Nanobody variants against archaeal ribonuclease P protein component 4

The starting design was a 117-residue nanobody, modelled with its CDR loops and part of its framework against archaeal ribonuclease P protein component 4. All structures and changes in binding described here were computed, not measured.

Target sequence: MPNYKKIAKRIAKSRIHYLFERATKTFPENRELANKYVDLARLYAQRVRIKIPKEWKRRICHKCKKFLYPSVNCRIRMQSRKGKGSHVSITCLDCGNVNRYYIKI

Starting nanobody: QWQLVESGGGLVQAGGSLRLSCTASGFTSDLPLIGWYRQTAGNEREWVAFIDVGGGTDYADSVKGRFTISRDNAKNTVYLQMNSLKPEDTAVYYCAALDWGGDEASWGQGTPVTVSS

Here is the predicted structure of the unmutated complex.
Amino acid sequence: MPNYKKIAKRIAKSRIHYLFERATKTFPENRELANKYVDLARLYAQRVRIKIPKEWKRRICHKCKKFLYPSVNCRIRMQSRKGKGSHVSITCLDCGNVNRYYIKI
Amino acid sequence: QWQLVESGGGLVQAGGSLRLSCTASGFTSDLPLIGWYRQTAGNEREWVAFIDVGGGTDYADSVKGRFTISRDNAKNTVYLQMNSLKPEDTAVYYCAALDWGGDEASWGQGTPVTVSS
């Protein structure tokens, strides 16, 4: 018999990608609905105990959990730190939290 | 995935202007982050300017007010308009693309800029 845990995780990953793509497309016209898609994606990940893919995790404010849409509700800055490489800082304009990610330059 | 092609470099007198272009192939309309870097001999690459998918911009202090980054999503092209050029701006200029999910930048081959006094 197939491993139902593995199947459920694969389905959840596919659903998560779909919901984030819908959130991106929806955000300019309806921010509340876009955030509901993100909330549902987070629920699926939680239920099947998987991590949201990095590309989408970086689009969620770590504090308020709202979808980050550049130049609308967040501000992006790039900074080089001595001995540390480059960091992308994403400031959520809804709650003020600064979300940082290291990217090798 | 992305292939980046820079153009527009050359020789210019101090006070002059140049416009650099960076065209990405294999890019979808949702190009996440594009930046310009520059490098002089014996030094590491130095960040110059950046533009995000929503059109937000940021600049290094050394170029603020003189350089303007912009993008044309229909042409998958990012521009760096360099005005009031100084000999200190002499460098090889590189375009870099940063993916939301990636941990490393993708680089172009570079375009040399020489600003003569």
């Amino acid at each position: 018999m197939p491993n139902y845990k593995k199947i459920a995780k694969r389905i959840a990953k596919s659903r998560i990608h779909y919901l984030f793509e819908r959130a991106t497309k929806t955000f300019p016209e309806n921010r509340e609905l876009a955030n509901k898609y993100v909330d549902l994606a987070r629920l699926y990940a939680q239920r099947v105990r998987i991590k949201i893919p990095k590309e989408w995790k970086r689009r969620i404010c770590h504090k308020c959990k709202k979808f980050l849409y550049p130049s609308v509700n967040c501000r992006i800055r790039m900074q080089s730190r001595k001995g540390k490489g480059s960091h992308v800082s994403i400031t959520c304009l809804d709650c003020g939290n600064v979300n940082r990610y290291y990217i090798k330059i | 995935q992305w292939q980046l092609v820079e153009s527009g470099g050359g020789l210019v007198q101090a006070g002059g202007s140049l416009r650099l272009s960076c065209t990405a192939s294999g890019f979808t309309s949702d190009l996440p982050l594009i930046g310009w870097y520059r490098q002089t001999a014996g030094n590491e690459r130095e960040w110059v300017a950046f533009i995000d998918v929503g059109g937000g911009t940021d600049y290094a202090d050394s170029v603020k007010g003189r350089f303007t980054i912009s993008r044309d999503n229909a042409k998958n092209t990012v521009y760096l308009q360099m005005n009031s050029l100084k000999p200190e701006d002499t460098a090889v200029y590189y375009c870099a693309a940063l993916d939301w999910g990636g941990d490393e930048a993708s680089w172009g081959q570079g375009t040399p800029v020489t600003v003569s006094s």

With each chain numbered sequentially, the binder's W100 in CDR3 lay among target E55, R58, R59, P70, I76 and I90, while its D103 formed salt bridges with target K54 and R58. Binder D103 and A105 both made backbone hydrogen bonds with target K104. CDR2 covered target P70, S71, I76 and R77, and the framework reached target M78 and I105. Each mutant was compared with its parent sequence, the best design up to that point.

A105L raised the predicted affinity. The leucine kept the backbone bond to target K104 and reached target M78 and I105, probably covering hydrophobic surface that alanine was too short to bury. Binder L33 also picked up M78, while framework Y37 and W47 lost their contacts with I105 and M78, respectively. This mutant became the parent sequence.

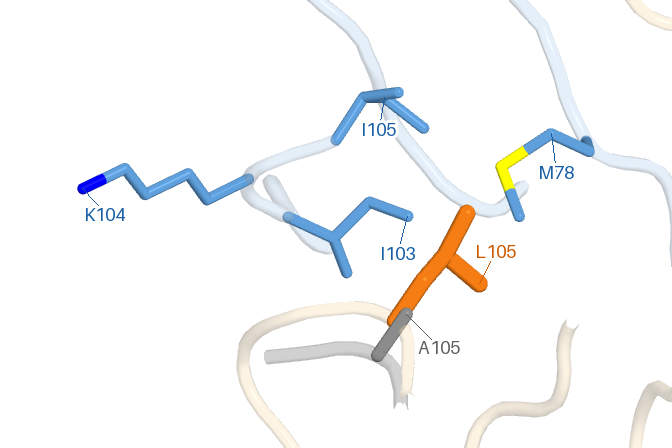
A105L beside target M78, I103, K104 and I105, with the old side chain gray, the new one orange and target residues blue. Throughout, dashed lines are the polar contacts of just the one model drawn; the text counts only contacts that most of the models share.

For F50D+W100N, the computed effect on binding was unfavorable. Binder D50 stayed against target M78 and added a hydrogen bond to its backbone. N100, however, only grazed target E55, where tryptophan had covered E55, R59, P70 and I76. Losing that broad ring was the likelier cause, though the swaps were not separated.

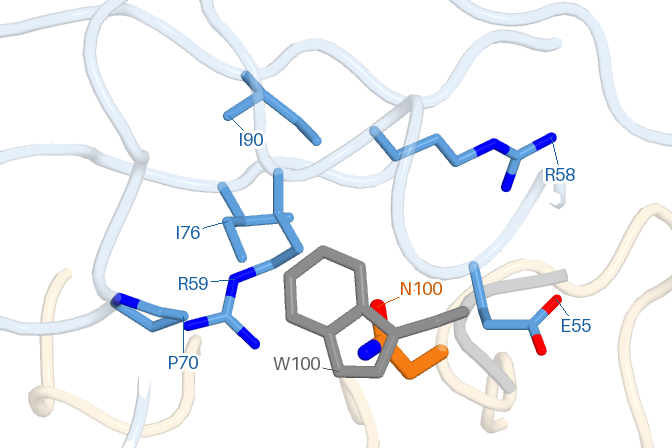
W100N with target E55, R58, R59, P70, I76 and I90.

Taken on its own, L105E appeared to strongly disfavor binding in the model. No reliable pose emerged, but a carboxylate would presumably be a poor replacement for leucine against the nonpolar side chains of target M78 and I105.

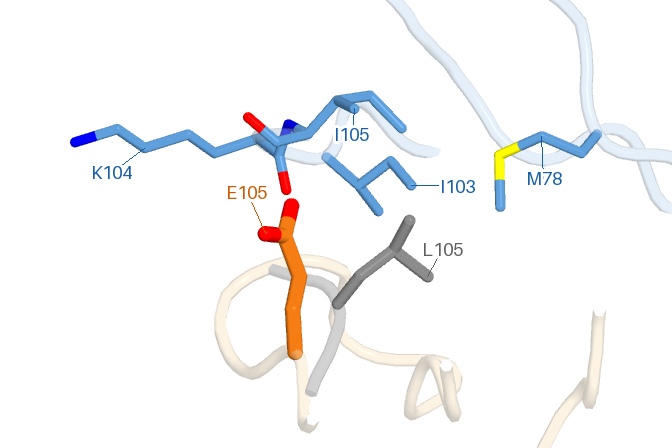
L105E laid onto the parent pose, near target M78, I103, K104 and I105.

The outcome of G102S was no real change in predicted binding. Serine kept glycine's backbone hydrogen bond to target R58, suggesting room for a small side chain. Added packing elsewhere, against target I105 and K54, brought no clear benefit, and the parent sequence kept glycine.

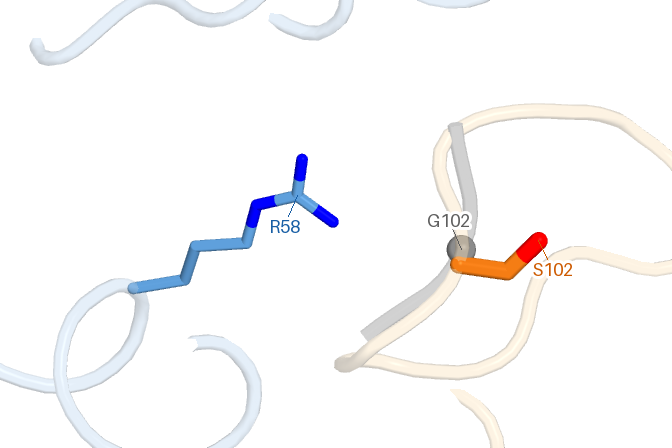
G102S beside target R58.

L33M+G101W sharply lowered the predicted affinity, and the nanobody could not be placed with confidence. In the parent, L33 had rested on target I76, M78 and V88, while G101 only brushed target K54, E55 and R58. This pair alone could not show which swap was responsible.

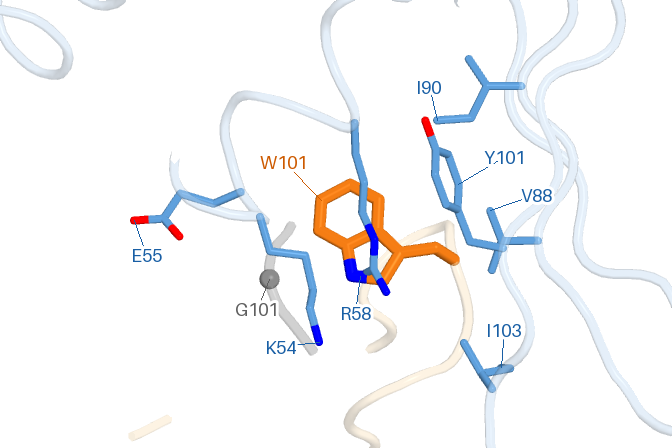
G101W laid onto the parent pose, with target residues including K54, E55 and R58.

The effect of G101V was unfavorable for modelled binding. Valine packed against target E55, which glycine had scarcely touched, and binder Y37 regained target I105, so the contacts did not explain the loss. The loop may need a backbone shape that glycine adopts more easily.

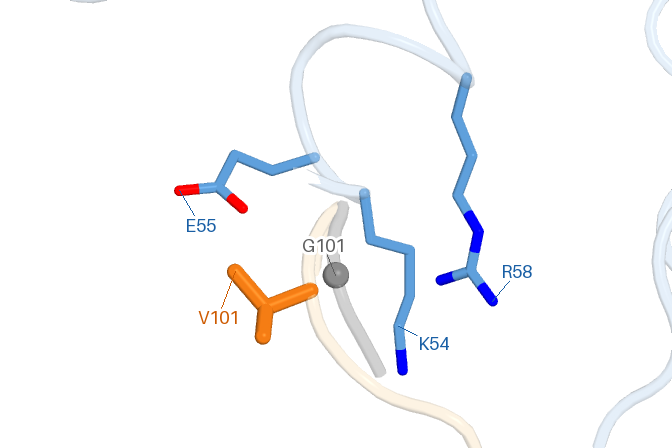
G101V with target K54, E55 and R58.

By itself, G101W appeared to weigh heavily against predicted binding, again leaving no dependable pose. It was therefore enough to produce a loss like that of the earlier pair, leaving the effect of L33M unknown. A bulky ring probably could not fit between CDR3 and the target helix.

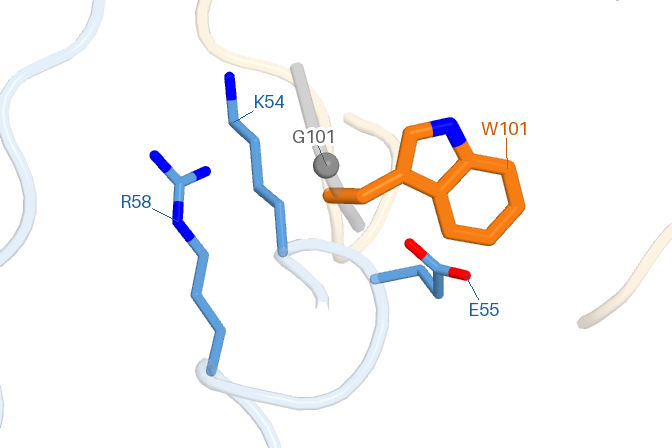
G101W with target K54, E55 and R58.

The result of D58E was essentially unchanged computed binding. Glutamate preserved both the packing and the salt bridge with target R77, whose flexible side chain could apparently meet an acid of either length. The parent sequence retained aspartate.

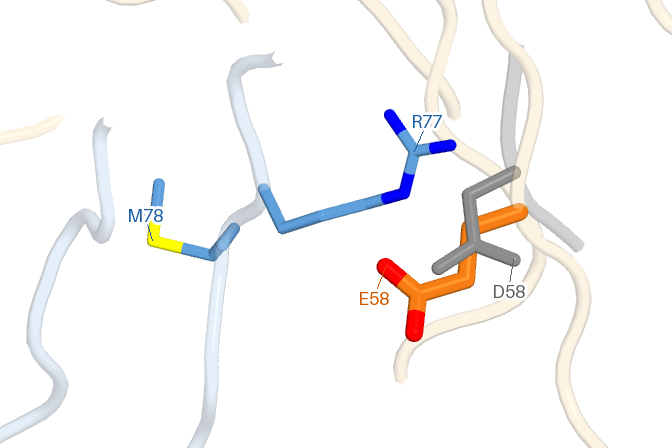
D58E beside target R77 and M78.

L33R+D58P greatly reduced the expected affinity and gave no trustworthy complex. Arginine put a charge where leucine had met target I76, M78 and V88, while proline removed the acid paired with target R77 and may have distorted the binder's strand. Either could have done the damage.

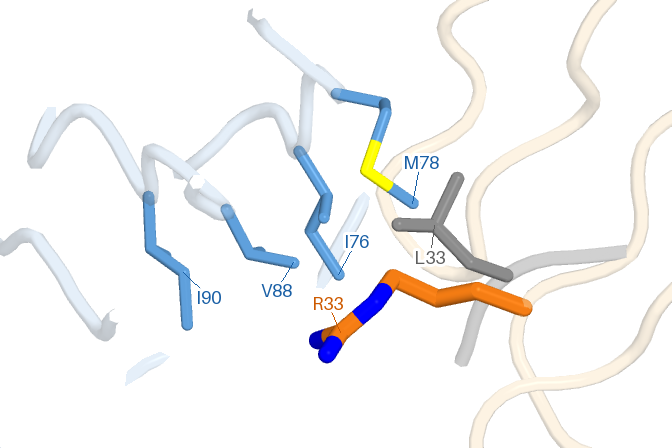
L33R laid onto the parent pose, near target I76, M78, V88 and I90.

For G54I, the predicted effect on binding was strongly unfavorable. Glycine had only skimmed target P70 and S71, and the mutant had no convincing pose. As at binder position 101, a glycine with little contact may have mattered for its small size or backbone freedom.

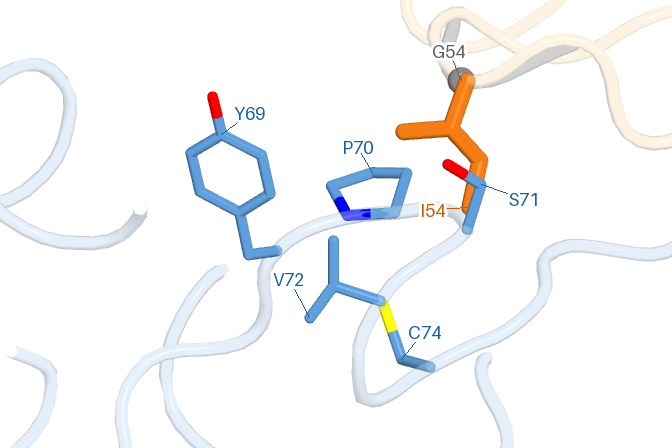
G54I laid onto the parent pose, near target Y69, P70, S71, V72 and C74.

Taken alone, W100R appeared to disfavor binding in the prediction. Arginine lay against target E55 and W56 but gave up R59, P70, I76 and the backbone bond to R58. Together with the asparagine variant, this suggested that the site suited a broad aromatic face better than a polar side chain, short or long.

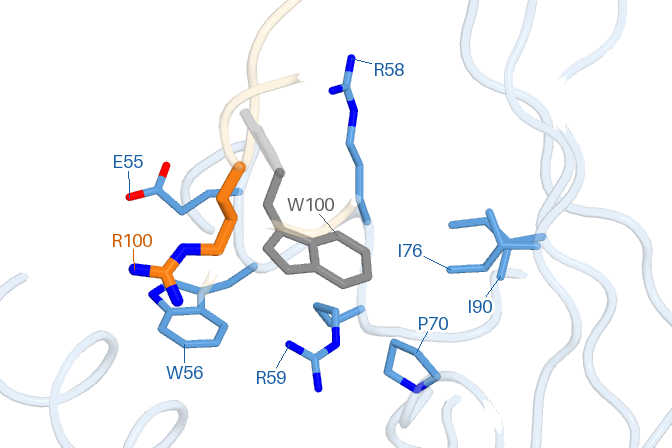
W100R with target E55, W56, R58, R59, P70, I76 and I90.

The outcome of G101L+D103N was a large loss of predicted binding, with no secure placement on the target. Asparagine lacked the charge that had paired with target K54 and R58, but leucine replaced a glycine already seen to be sensitive, so the blame could not be divided.

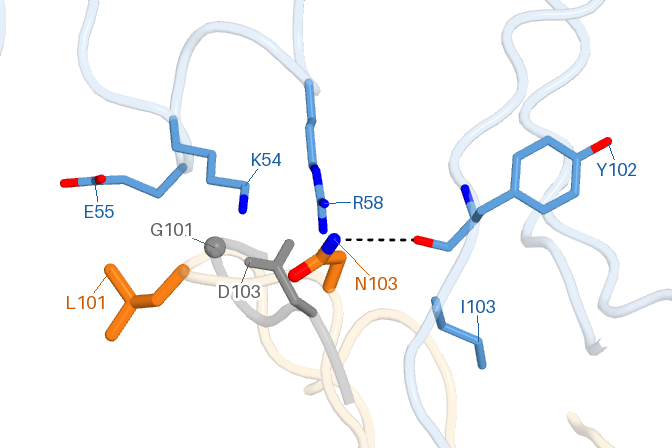
G101L+D103N with target K54, E55, R58, Y102 and I103.

G101H lowered the modelled affinity. Unlike glycine, histidine made a backbone hydrogen bond with target K54 and leaned on E55. As with valine, the added contacts apparently failed to repay the cost of replacing glycine in this loop.

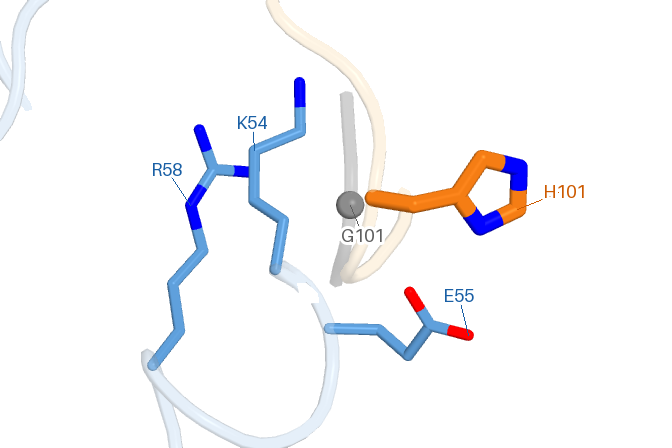
G101H with target K54, E55 and R58.

The effect of T57Y was neutral for predicted binding. Both side chains were at the very edge of contact with target R77, so the ring probably had nothing to engage. The swap was not kept.

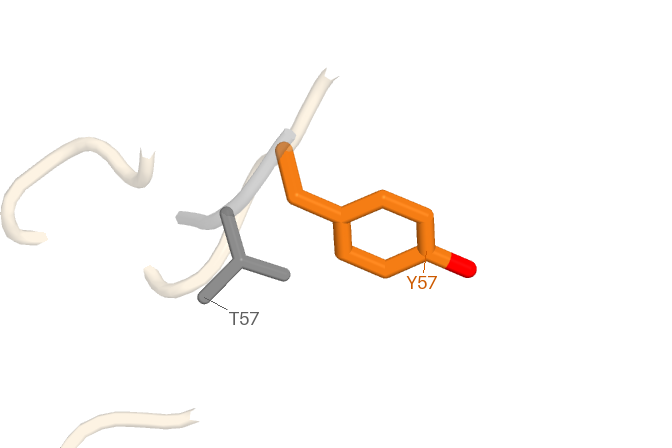
T57Y, with no target residue close enough to be drawn.

On its own, D52Y appeared to strongly favor computed binding. Aspartate had touched target I76 and hydrogen-bonded to its backbone, whereas tyrosine lay along I76, R77 and M78 and bonded to the M78 backbone. A ring tipped with a hydroxyl seemed to suit this strand, covering side chains while still satisfying the main chain. Framework Y37 and W47 also engaged target R81, and Y37 regained target I105, although binder L33 lost I76 and L105 lost M78. D52Y joined A105L in the parent sequence.

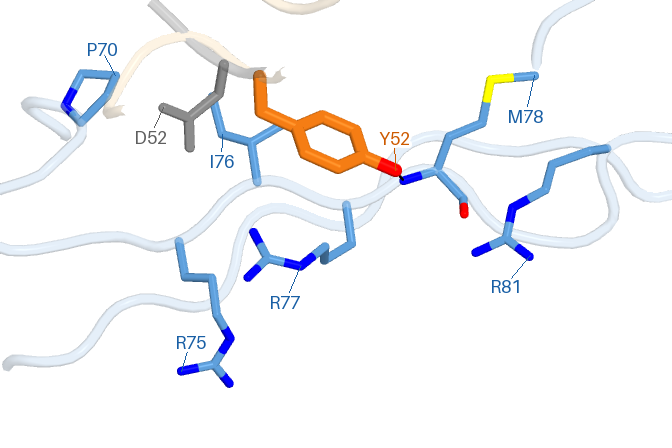
D52Y with target P70, R75, I76, R77, M78 and R81.

The result of D103M was a steep fall in predicted binding. Methionine packed against target R58, Y101 and I103 but lost the salt bridges to K54 and R58 and the backbone pairing with K104. The binder's contacts with target R81 also disappeared. New packing here and elsewhere apparently could not replace an acid between two basic residues.

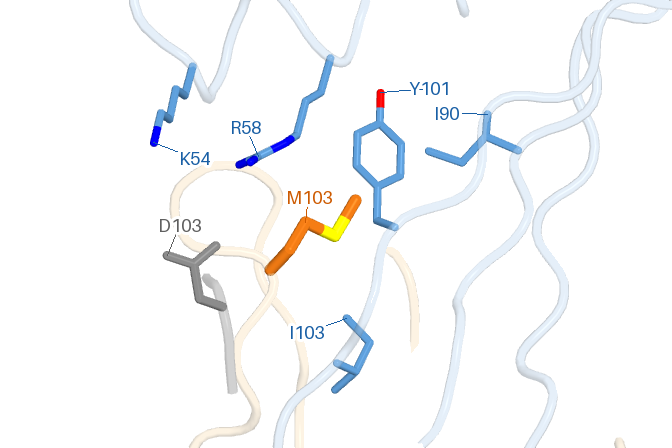
D103M with target K54, R58, I90, Y101 and I103.

P32L+V53D increased the expected affinity. Proline had hardly reached target I76, while leucine settled against I76 and V88. Binder D53 kept valine's contact with target P70. Elsewhere, W100 gained packing against target R58 and Y37 lost target I105. Better hydrophobic coverage by leucine was a plausible explanation, but neither swap was tested alone. Both entered the parent sequence.

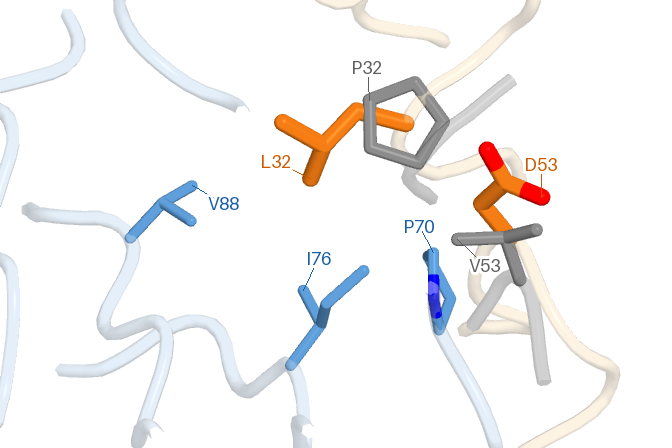
P32L+V53D with target P70, I76 and V88.

For Y52W+L105F, the modelled effect on binding was unfavorable. Tryptophan covered target I76, R77 and M78 but lacked tyrosine's hydrogen bond to the M78 backbone, while phenylalanine kept all of leucine's contacts. Binder L33 lost M78, and G54 gained a backbone bond to target S71. The missing hydroxyl was a reasonable suspect, though crowding by either larger ring could not be excluded.

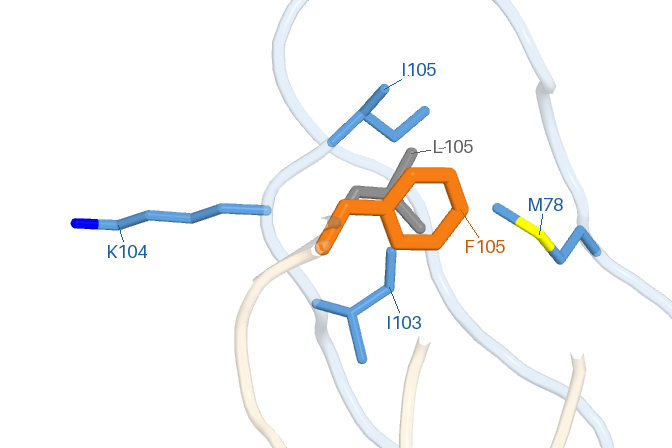
L105F with target M78, I103, K104 and I105.

The best design overall carried P32L+D52Y+V53D+A105L. It was predicted to bind far better than the start, with a confidently modelled interface.

Final nanobody: QWQLVESGGGLVQAGGSLRLSCTASGFTSDLLLIGWYRQTAGNEREWVAFIYDGGGTDYADSVKGRFTISRDNAKNTVYLQMNSLKPEDTAVYYCAALDWGGDELSWGQGTPVTVSS

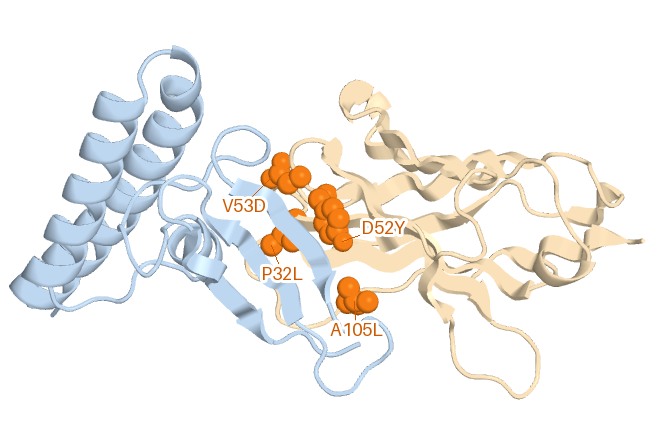
The final complex, with the target pale blue, the binder pale orange and side chains that differ from the start as orange spheres.

Against this target, the predictions favored hydrophobic coverage combined with well-placed polar bonds. In CDR3, that meant tryptophan at 100 between the target helix and P70, I76 and I90, aspartate at 103 against target K54 and R58, and leucine at 105 against target M78, I103 and I105, with backbone pairing to K104 preserved. In CDR2, they favored tyrosine at 52, bonded to the target M78 backbone, and accepted either acid at 58 opposite target R77. Binder L32, tested only together with D53, extended the coverage over target I76 and V88, next to L33 on target M78.

The predictions argued against replacing binder G101, putting a bulky branched residue at 54, placing a charge at 100 or 105, or trading the acid at 103 for a hydrophobic side chain. Enlarging 52 and 105 together also cost predicted binding, while serine at 102 and tyrosine at 57 were tolerated without gain.